# Antibody Fv design against a putative TonB box-like protein

Target, putative TonB box-like protein (possibly a single domain): MFYRHYKGNDYYVLGVVKQGVNPEKAKGYLSATHTETGHVQPVFLYENGFHANIDDSLILYIDTQGNYWLRPEEMFFEYVEVDGQSVRRFTPFNPRTMGGN

Starting Fv, numbered sequentially along each chain: VH: EVQLVESGPALVKPTQTLTLTCSFSGFSLNTSKVRLSWIRQPPGKALEWLALIFRYKGSDYITYSSSLKTRLTISKDTSKSQVVLTMTNMDPVDTATYYCARTYSEDSDDRGRLDLWGRGTLVTVSS VL: QPVLTQPPSASGTPGQRVTISCSGSSSNLGKWDASWYQQVPGTAPKLLIYGNNKRPSGVPDRFSGSKSATSASLAISGLQSEDEADYYCAARASSDGAYIVFGGGTKLTVL

Predicted starting complex, target first:
């Protein structure tokens, strides 16, 4: 699902990362950077989702440069004050209707 | 008022340890939206980032310039609203204006922006 | 030996447009936003551009920024004599993004 950050950058959300890792269920992994701490950690790919050794609910997303990110779910969906206005930090969009003519 | 003020000695002898204090007001370091950095600038030369400290979920996170890591220590002073930088084994090439600077951002990918700078304090290292 | 590469100098006449380039790598500008600082001699640096292309309150709109891949650019349109200063690009660096790297600075002369 595509999202636009309030600064105008575009991202693709891959999903919510679930707590707990079973190595026998993992089909692969990717490395993602935690937005708040800067730590790079593995996110394991399961048949039906994403799992990691985490203690918070995290949104996994990718930027246009190919970097993977983990952001606290609460923070991803919150509203922020920008120039005296309350706006979404990330707003969903459809690139075919907003970017296409 | 949001302010940053650097303080410390104007003159240091070679091999001595430099201690700089950044006194801040009008904001708190208890949020990951705020980071505090030290930067230096030798006379007529470029800016060089030295160190940074921030807090996230009850833990402090600290990073140093890789080239100076063994000489630098950054800490928060328990007398509150101060950040302290120490730099060991000072040398004449370390003569510079030393700045503390703040990052405030709602977004992690521009938390390298230094939106508030102190006036700086010149430190001269000579005999 | 700054991590980000800028031209050491630039010049223009009043009213002209000047650009200052900043070249980095995948580990800094390829992952993290660019920022730009103006430093008038004898003063502390001042934030001019953040988030690649955003201006803080009080910065005139004749200052603009852009980023493409691992390079950033600062543009100054309608050049004025008070724009004579040193200009630095900066970005976070990879690993945990806690590093901040600066360009070597560009001295802008207004003729």
């Amino acid at each position: 699902m595509f999202y636009r950050h309030y600064k105008g950058n575009d991202y693709y959300v891959l999903g919510v990362v679930k707590q707990g890792v079973n190595p026998e269920k993992a089909k692969g992994y990717l490395s993602a950077t935690h937005t708040e701490t800067g730590h790079v950690q593995p996110v394991f790919l399961y048949e039906n989702g994403f799992h990691a050794n985490i203690d918070d609910s995290l949104i996994l997303y990718i930027d246009t440069q190919g970097n993977y990110w983990l952001r606290p779910e609460e923070m991803f969906f919150e509203y922020v004050e920008v120039d005296g206005q309350s706006v979404r930090r990330f707003t969903p969009f459809n690139p075919r209707t907003m970017g296409g003519n | 008022e949001v302010q940053l003020v650097e303080s410390g000695p104007a003159l240091v002898k070679p091999t001595q340890t430099l201690t700089l204090t950044c006194s801040f007001s009008g904001f708190s370091l208890n949020t990951s939206k705020v980071r505090l950095s030290w930067i230096r600038q030798p006379p007529g030369k470029a800016l060089e980032w030295l160190a940074l400290i921030f807090r996230y979920k009850g833990s402090d996170y600290i990073t140093y310039s890789s080239s100076l890591k063994t000489r630098l220590t950054i800490s928060k002073d328990t007398s509150k609203s101060q950040v302290v930088l120490t730099m060991t084994n000072m040398d004449p090439v370390d003569t510079a204006t030393y700045y503390c600077a703040r990052t405030y951002s709602e977004d992690s990918d521009d938390r390298g922006r230094l939106d508030l700078w102190g006036r700086g304090t010149l430190v001269t290292v000579s005999s | 030996q700054p991590v980000l590469t800028q031209p050491p100098s630039a010049s223009g006449t009043p009213g002209q447009r000047v650009t200052i380039s900043c070249s980095g790598s995948s580990s800094n500008l390829g992952k993290w936003d660019a920022s730009w600082y103006q430093q008038v001699p004898g003063t502390a640096p001042k934030l001019l551009i953040y988030g690649n292309n955003k201006r803080p309150s009080g910065v005139p709109d004749r200052f603009s920024g852009s980023k493409s891949a691992t390079s950033a650019s600062l543009a100054i349109s309608g050049l004025q004599s008070e724009d004579e200063a040193d200009y630095y690009c900066a970005a976070r660096a990879s690993s945990d993004g806690a590093y901040i790297v600066f360009g070597g600075g560009t001295k802008l002369t207004v003729l």

All structures and binding effects here are computed predictions, not experimental measurements.

Candidate 1. Light-chain p.Trp32Met and p.Lys54Trp leave predicted binding about the same. Met32 rests against target Trp69, as the tryptophan did, while Trp54 keeps the contact with target Lys7 and also reaches Val82. These swaps appear tolerated together, but the starting design remains the template, the design on which new mutations are made.

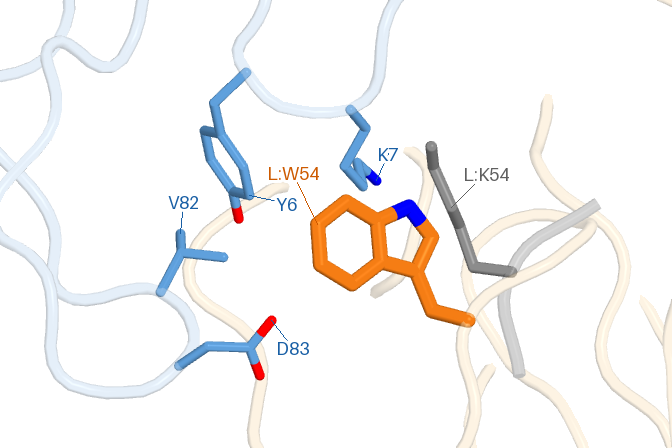
Light-chain p.Lys54Trp near target Lys7 and Val82, with the old side chain gray, the new one orange and target residues blue. The close-ups each come from a single predicted structure, whose polar contacts are dashed; the text goes by what most predictions agree on, which may be fewer bonds.

Candidate 2. Heavy-chain p.Phe54Arg and p.Tyr56Asn are strongly disfavored by the calculation. In the template, these CDR-H2 rings face a target loop: Tyr56 lies against His34, Glu36 and Thr37, and Phe54 grazes the latter two. The mutant cannot be placed reliably. Losing ring surface to polar side chains may be responsible, though the mutations cannot be separated.

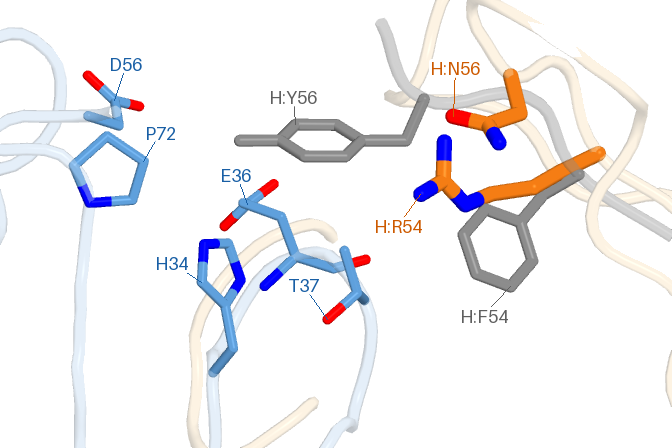
Heavy-chain p.Tyr56Asn and p.Phe54Arg, overlaid on the template's pose, near target His34, Glu36 and Thr37.

Candidate 3. Heavy-chain p.Tyr56His, p.Asp109Ile and p.Asp110Trp give a large predicted loss. Both CDR-H3 aspartates form salt bridges with target Lys7 in the template, which hydrophobic replacements cannot do, and histidine offers the target loop a smaller ring. With no dependable model of the complex, the lost charge pairing is only a plausible cause.

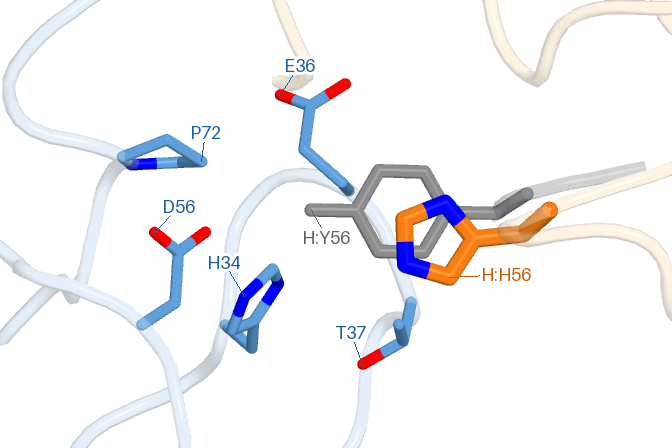
Heavy-chain p.Tyr56His, overlaid on the template's pose, near target His34, Glu36 and Thr37.

Candidate 4. Light-chain p.Lys31Tyr makes no appreciable difference to predicted binding and is not kept. The lysine hydrogen-bonds to target Thr33 and leans on Trp69; the tyrosine gives up that bond and sits against Tyr11 and Trp69. The Fv shifts, and around target Glu36 it gains a salt bridge from heavy-chain Arg35 but loses a hydrogen bond from heavy-chain Ser32. These exchanges seem to cancel.

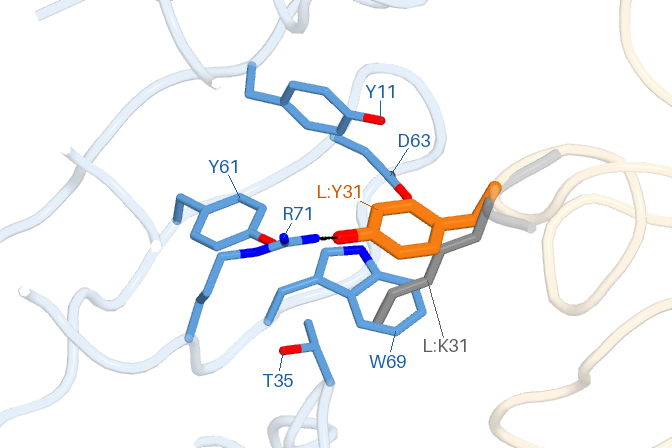
Light-chain p.Lys31Tyr near target Tyr11 and Trp69, with the earlier binder overlaid on the new pose.

Candidate 5. With heavy-chain p.Arg111Pro, the Fv is less likely to bind, by the model. Arg111 pairs with target Glu36 in the template. Proline removes the charge and constrains the CDR-H3 backbone, and either effect could explain why the mutant finds no well-defined position on the target.

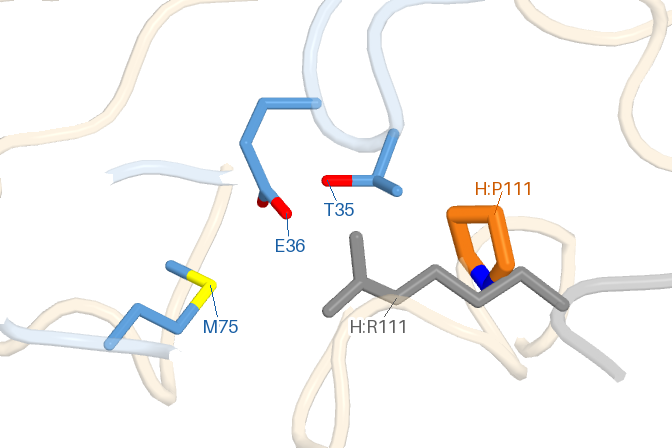
Heavy-chain p.Arg111Pro near target Thr35, Glu36 and Met75.

Candidate 6. Light-chain p.Arg92Phe brings a large predicted gain and becomes the template. Neither side chain contacts the target consistently here, so the effect appears indirect. Elsewhere in CDR-L3, Ser94, Ser95 and Ala98 gain hydrogen bonds to the backbone of target Gly38, Val40 and Thr37, respectively. Phenylalanine may support a loop shape that fits this stretch, outweighing losses such as the bond from heavy-chain Ser32 to target Glu36.

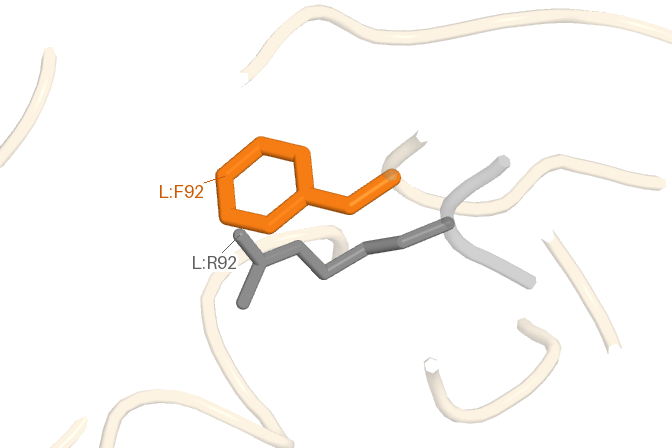
Light-chain p.Arg92Phe, with no target residue close enough to be drawn.

Candidate 7. The calculation disfavors light-chain p.Gly30Gln, p.Lys54Tyr and p.Asp96Asn together. Gln30 hydrogen-bonds to target Gln65 and Asn67, where glycine bonded only to Asn67, through its backbone. Position 54 loses a faint contact with target Lys7, and position 96 still just brushes His39. Light-chain Ser94 loses its bond to the target Gly38 backbone, which may matter more than the bond gained.

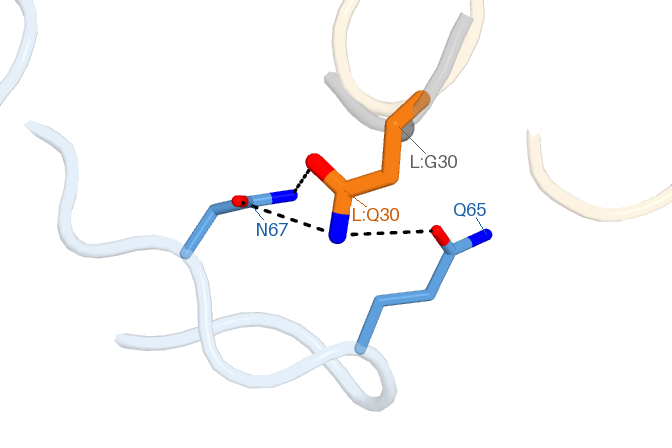
Light-chain p.Gly30Gln near target Gln65 and Asn67.

Candidate 8. Heavy-chain p.Phe54Asn with light-chain p.Lys31Ser and p.Ala98Asn is a predicted loss. Asn54 trades packing on target Glu36 for a bond to its backbone. Ser31 bonds to target Asn67 through its own backbone but lacks the lysine's contacts with Thr33 and Trp69, and position 98 loses its backbone pairing with Thr37. The Fv shifts, and the salt bridge from heavy-chain Arg111 to target Glu36 breaks. No single mutation can be blamed.

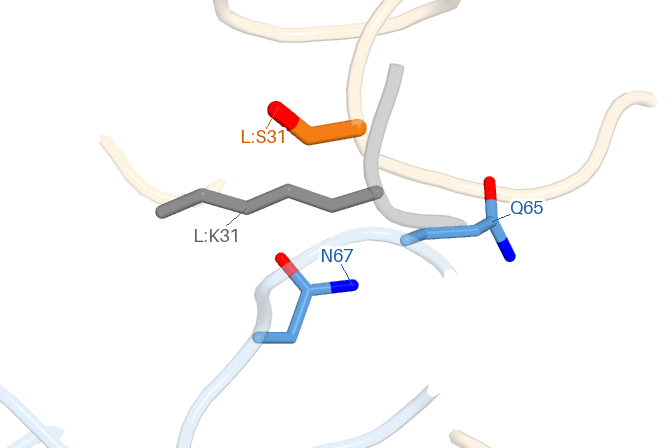
Light-chain p.Lys31Ser near target Gln65 and Asn67, with the earlier binder overlaid on the new pose.

Candidate 9. Heavy-chain p.Tyr56Leu with light-chain p.Ser94Asn and p.Tyr99Arg is favored by the calculation, and all three enter the template. Leu56 retains only the tyrosine's contact with target Glu36. Asn94 keeps the bond to the target Gly38 backbone and now also nestles against that residue, while position 99 has no lasting contact before or after. Heavy-chain Ser32 regains target Glu36 and heavy-chain Lys33 pairs with Glu78, although the salt bridge from heavy-chain Asp110 to Lys7 is among the losses. The credit belongs to the set.

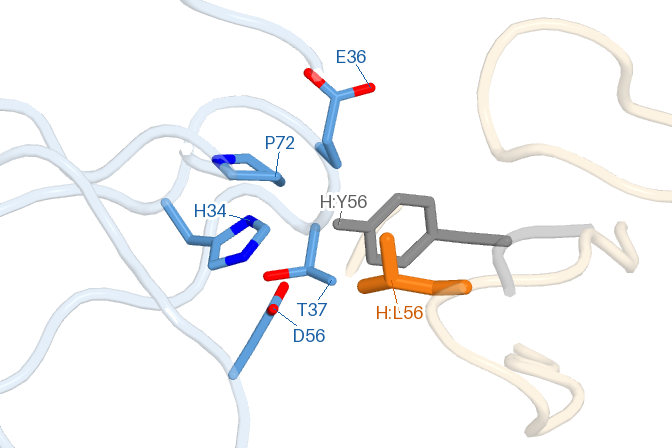
Heavy-chain p.Tyr56Leu near target His34, Glu36 and Thr37.

Candidate 10. Heavy-chain p.Lys57Ser and p.Tyr104Asn yield a predicted gain, and both are carried forward. Ser57 stays against target Asp56, replacing a salt bridge with a hydrogen bond, so a positive charge seems unnecessary there. Neither residue at 104 contacts the target consistently. Heavy-chain Leu56 now reaches target His34, and light-chain Asn94 moves its bond from the Gly38 backbone to that of Thr37. These contacts do not reveal which mutation helps.

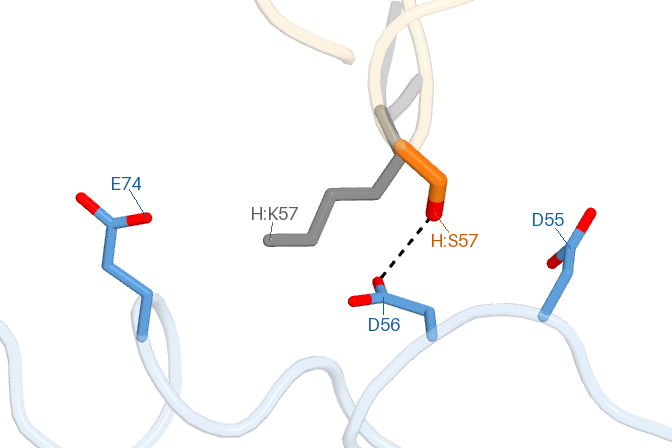
Heavy-chain p.Lys57Ser near target Asp55 and Asp56.

Candidate 11. Heavy-chain p.Ser108Val with light-chain p.Phe92Tyr and p.Ala98Gly makes binding less likely, by the model. Valine still touches target Thr35 but lacks the hydroxyl that bonded to Glu36 and Arg71. Phe92, which in this template lies against target Thr37 and Gly38, gives way to a tyrosine that only skims the loop, and Gly98 loosens the contact with Thr37. Any of these weakened contacts could contribute.

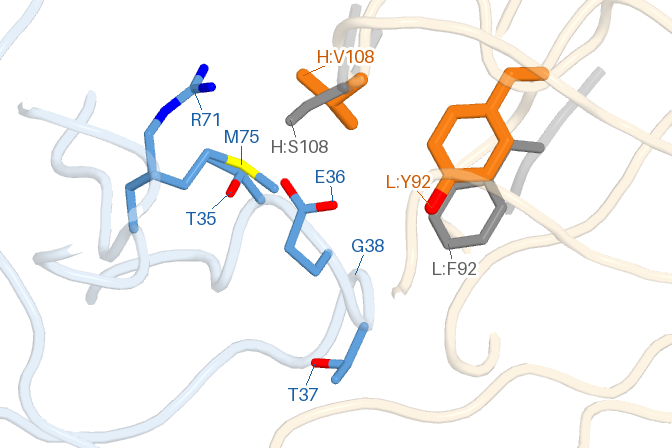
Heavy-chain p.Ser108Val and light-chain p.Phe92Tyr near target Thr35, Glu36, Thr37, Gly38 and Arg71.

Candidate 12. For heavy-chain p.Glu106Asn with light-chain p.Asn94Leu, the predicted loss is large. In the template, Glu106 touches target Val80 and holds Arg89 by a salt bridge and a backbone hydrogen bond, despite the like charge of nearby Glu78. Asn94 bonds to the target Thr37 backbone. The replacements can make neither that salt bridge nor Asn94's side-chain bond, and the mutant's placement is too uncertain to assign contacts.

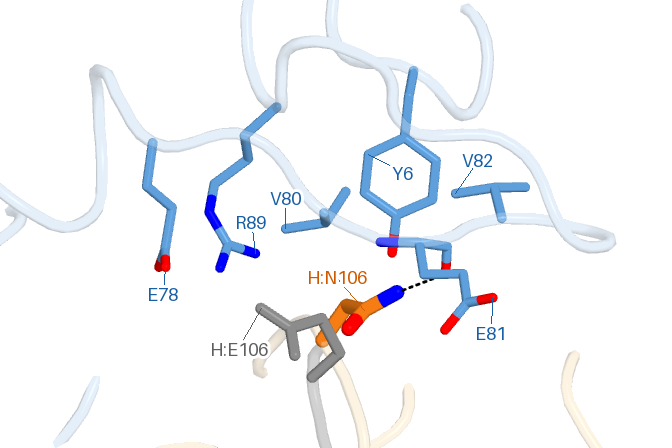
Heavy-chain p.Glu106Asn near target Glu78, Val80 and Arg89.

Candidate 13. Heavy-chain p.Phe54Leu and p.Ser57Arg with light-chain p.Asn94Phe are strongly disfavored by the calculation. Leu54, like the phenylalanine, is only marginally in contact. Arg57 forms a salt bridge with target Asp56 and bonds to the Asp55 backbone. Phe94 rests on target Val40, abandoning Thr37 and Gly38. Losing that polar anchor may outweigh the new charge pair.

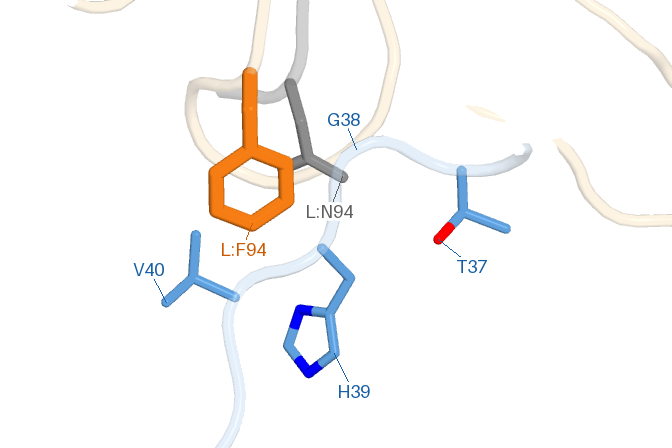
Light-chain p.Asn94Phe near target Thr37, Gly38 and Val40.

Candidate 14. Combining heavy-chain p.Lys33Leu and p.Glu106Gln with light-chain p.Lys31Leu produces a predicted loss. Leu33 gives up the lysine's contact with target Met75 and its salt bridge to Glu78. Gln106 keeps the backbone bond to target Arg89 and reaches Tyr6 and Glu81, but forms no salt bridge. Leu31 exchanges the bond to target Thr33 for packing on Asn67 and Trp69. Neutralizing heavy-chain positions 33 and 106 removes repulsion as well as attraction, and the attraction may count for more.

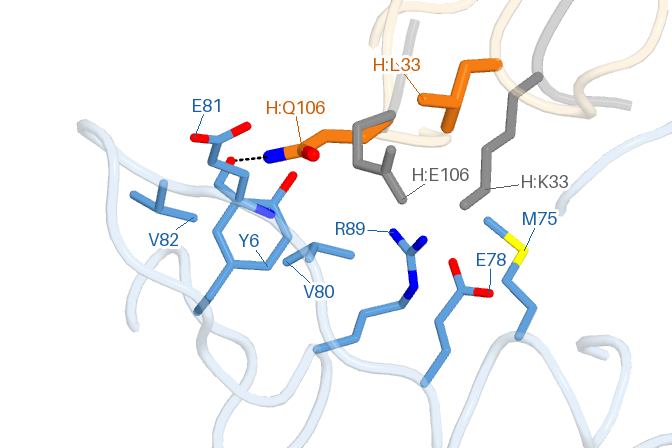
Heavy-chain p.Glu106Gln and p.Lys33Leu near target Met75, Glu78 and Arg89.

Candidate 15. Light-chain p.Asn94Leu alone causes a large predicted loss. Leucine is close to asparagine in size and still touches target Gly38, but its side chain cannot hydrogen-bond to the Thr37 backbone. Contacts from heavy-chain Leu56 and Ser108 and light-chain Lys31 also lapse. This points to a need for a polar group at 94, and could account for much of the loss in candidates 12 and 13.

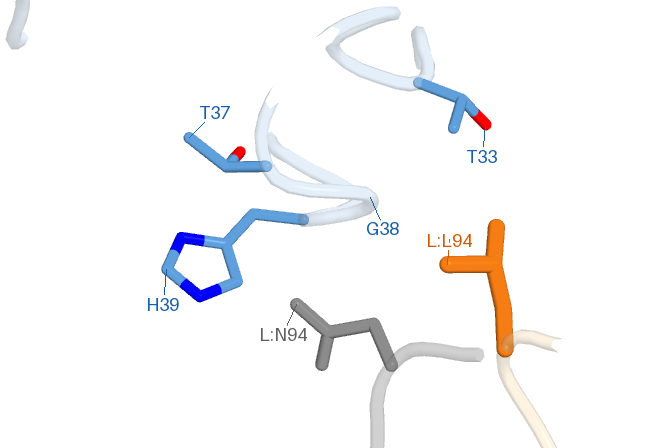
Light-chain p.Asn94Leu near target Thr37 and Gly38.

Candidate 16. Heavy-chain p.Leu56Tyr and p.Asp107Ser leave the Fv much less likely to bind, by the model. The restored tyrosine makes broader contact than leucine, hydrogen-bonding to target His34 and Asp56 and reaching Thr37 and Pro72. Ser107 loses the aspartate's salt bridge to target Lys7 and merely grazes Tyr6, and heavy-chain Glu106 loses its salt bridge to Arg89. Weaker CDR-H3 charge pairing is a plausible cause, though the tyrosine may contribute.

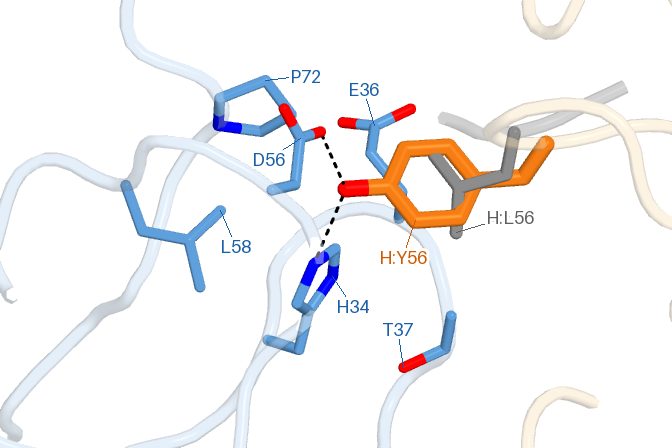
Heavy-chain p.Leu56Tyr near target His34, Glu36, Thr37, Asp56 and Pro72.

The best design overall is candidate 10, with a confidently modelled interface and a large predicted gain over the start. It carries heavy-chain p.Tyr56Leu, p.Lys57Ser and p.Tyr104Asn, and light-chain p.Arg92Phe, p.Ser94Asn and p.Tyr99Arg.

Final sequence: VH: EVQLVESGPALVKPTQTLTLTCSFSGFSLNTSKVRLSWIRQPPGKALEWLALIFRLSGSDYITYSSSLKTRLTISKDTSKSQVVLTMTNMDPVDTATYYCARTNSEDSDDRGRLDLWGRGTLVTVSS VL: QPVLTQPPSASGTPGQRVTISCSGSSSNLGKWDASWYQQVPGTAPKLLIYGNNKRPSGVPDRFSGSKSATSASLAISGLQSEDEADYYCAAFANSDGARIVFGGGTKLTVL

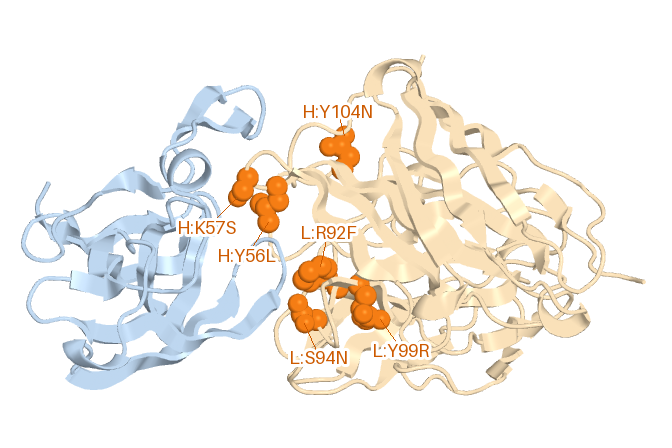
The final complex, with the target pale blue, the binder pale orange and side chains that differ from the start as orange spheres.

The predictions favor a binder that encloses target residues Thr33 to Gly38. The clearest preferences, each tested alone, are light-chain phenylalanine over arginine at 92, light-chain asparagine over leucine at 94, and heavy-chain arginine over proline at 111. Target Glu36 is met by positive heavy-chain Arg111 and Arg35 and by the small hydroxyl side chains of heavy-chain Ser32 and Ser108. Heavy-chain Leu56 and Tyr61 and light-chain Trp32, Phe92 and Ala98 supply the surrounding packing.

Beyond this stretch, with evidence from combined mutations, the predictions favor complementary charges: acidic heavy-chain 107 and 109 for target Lys7, acidic heavy-chain 106 for Arg89, and basic heavy-chain 33 for Glu78. A neutral serine at heavy-chain 57 appears sufficient for target Asp56. The predictions argue against a hydrophobic residue at light-chain 94, against neutralizing the charged anchors, and against adding peripheral contacts at the expense of hydrogen bonds to the target's Thr37–Gly38 backbone.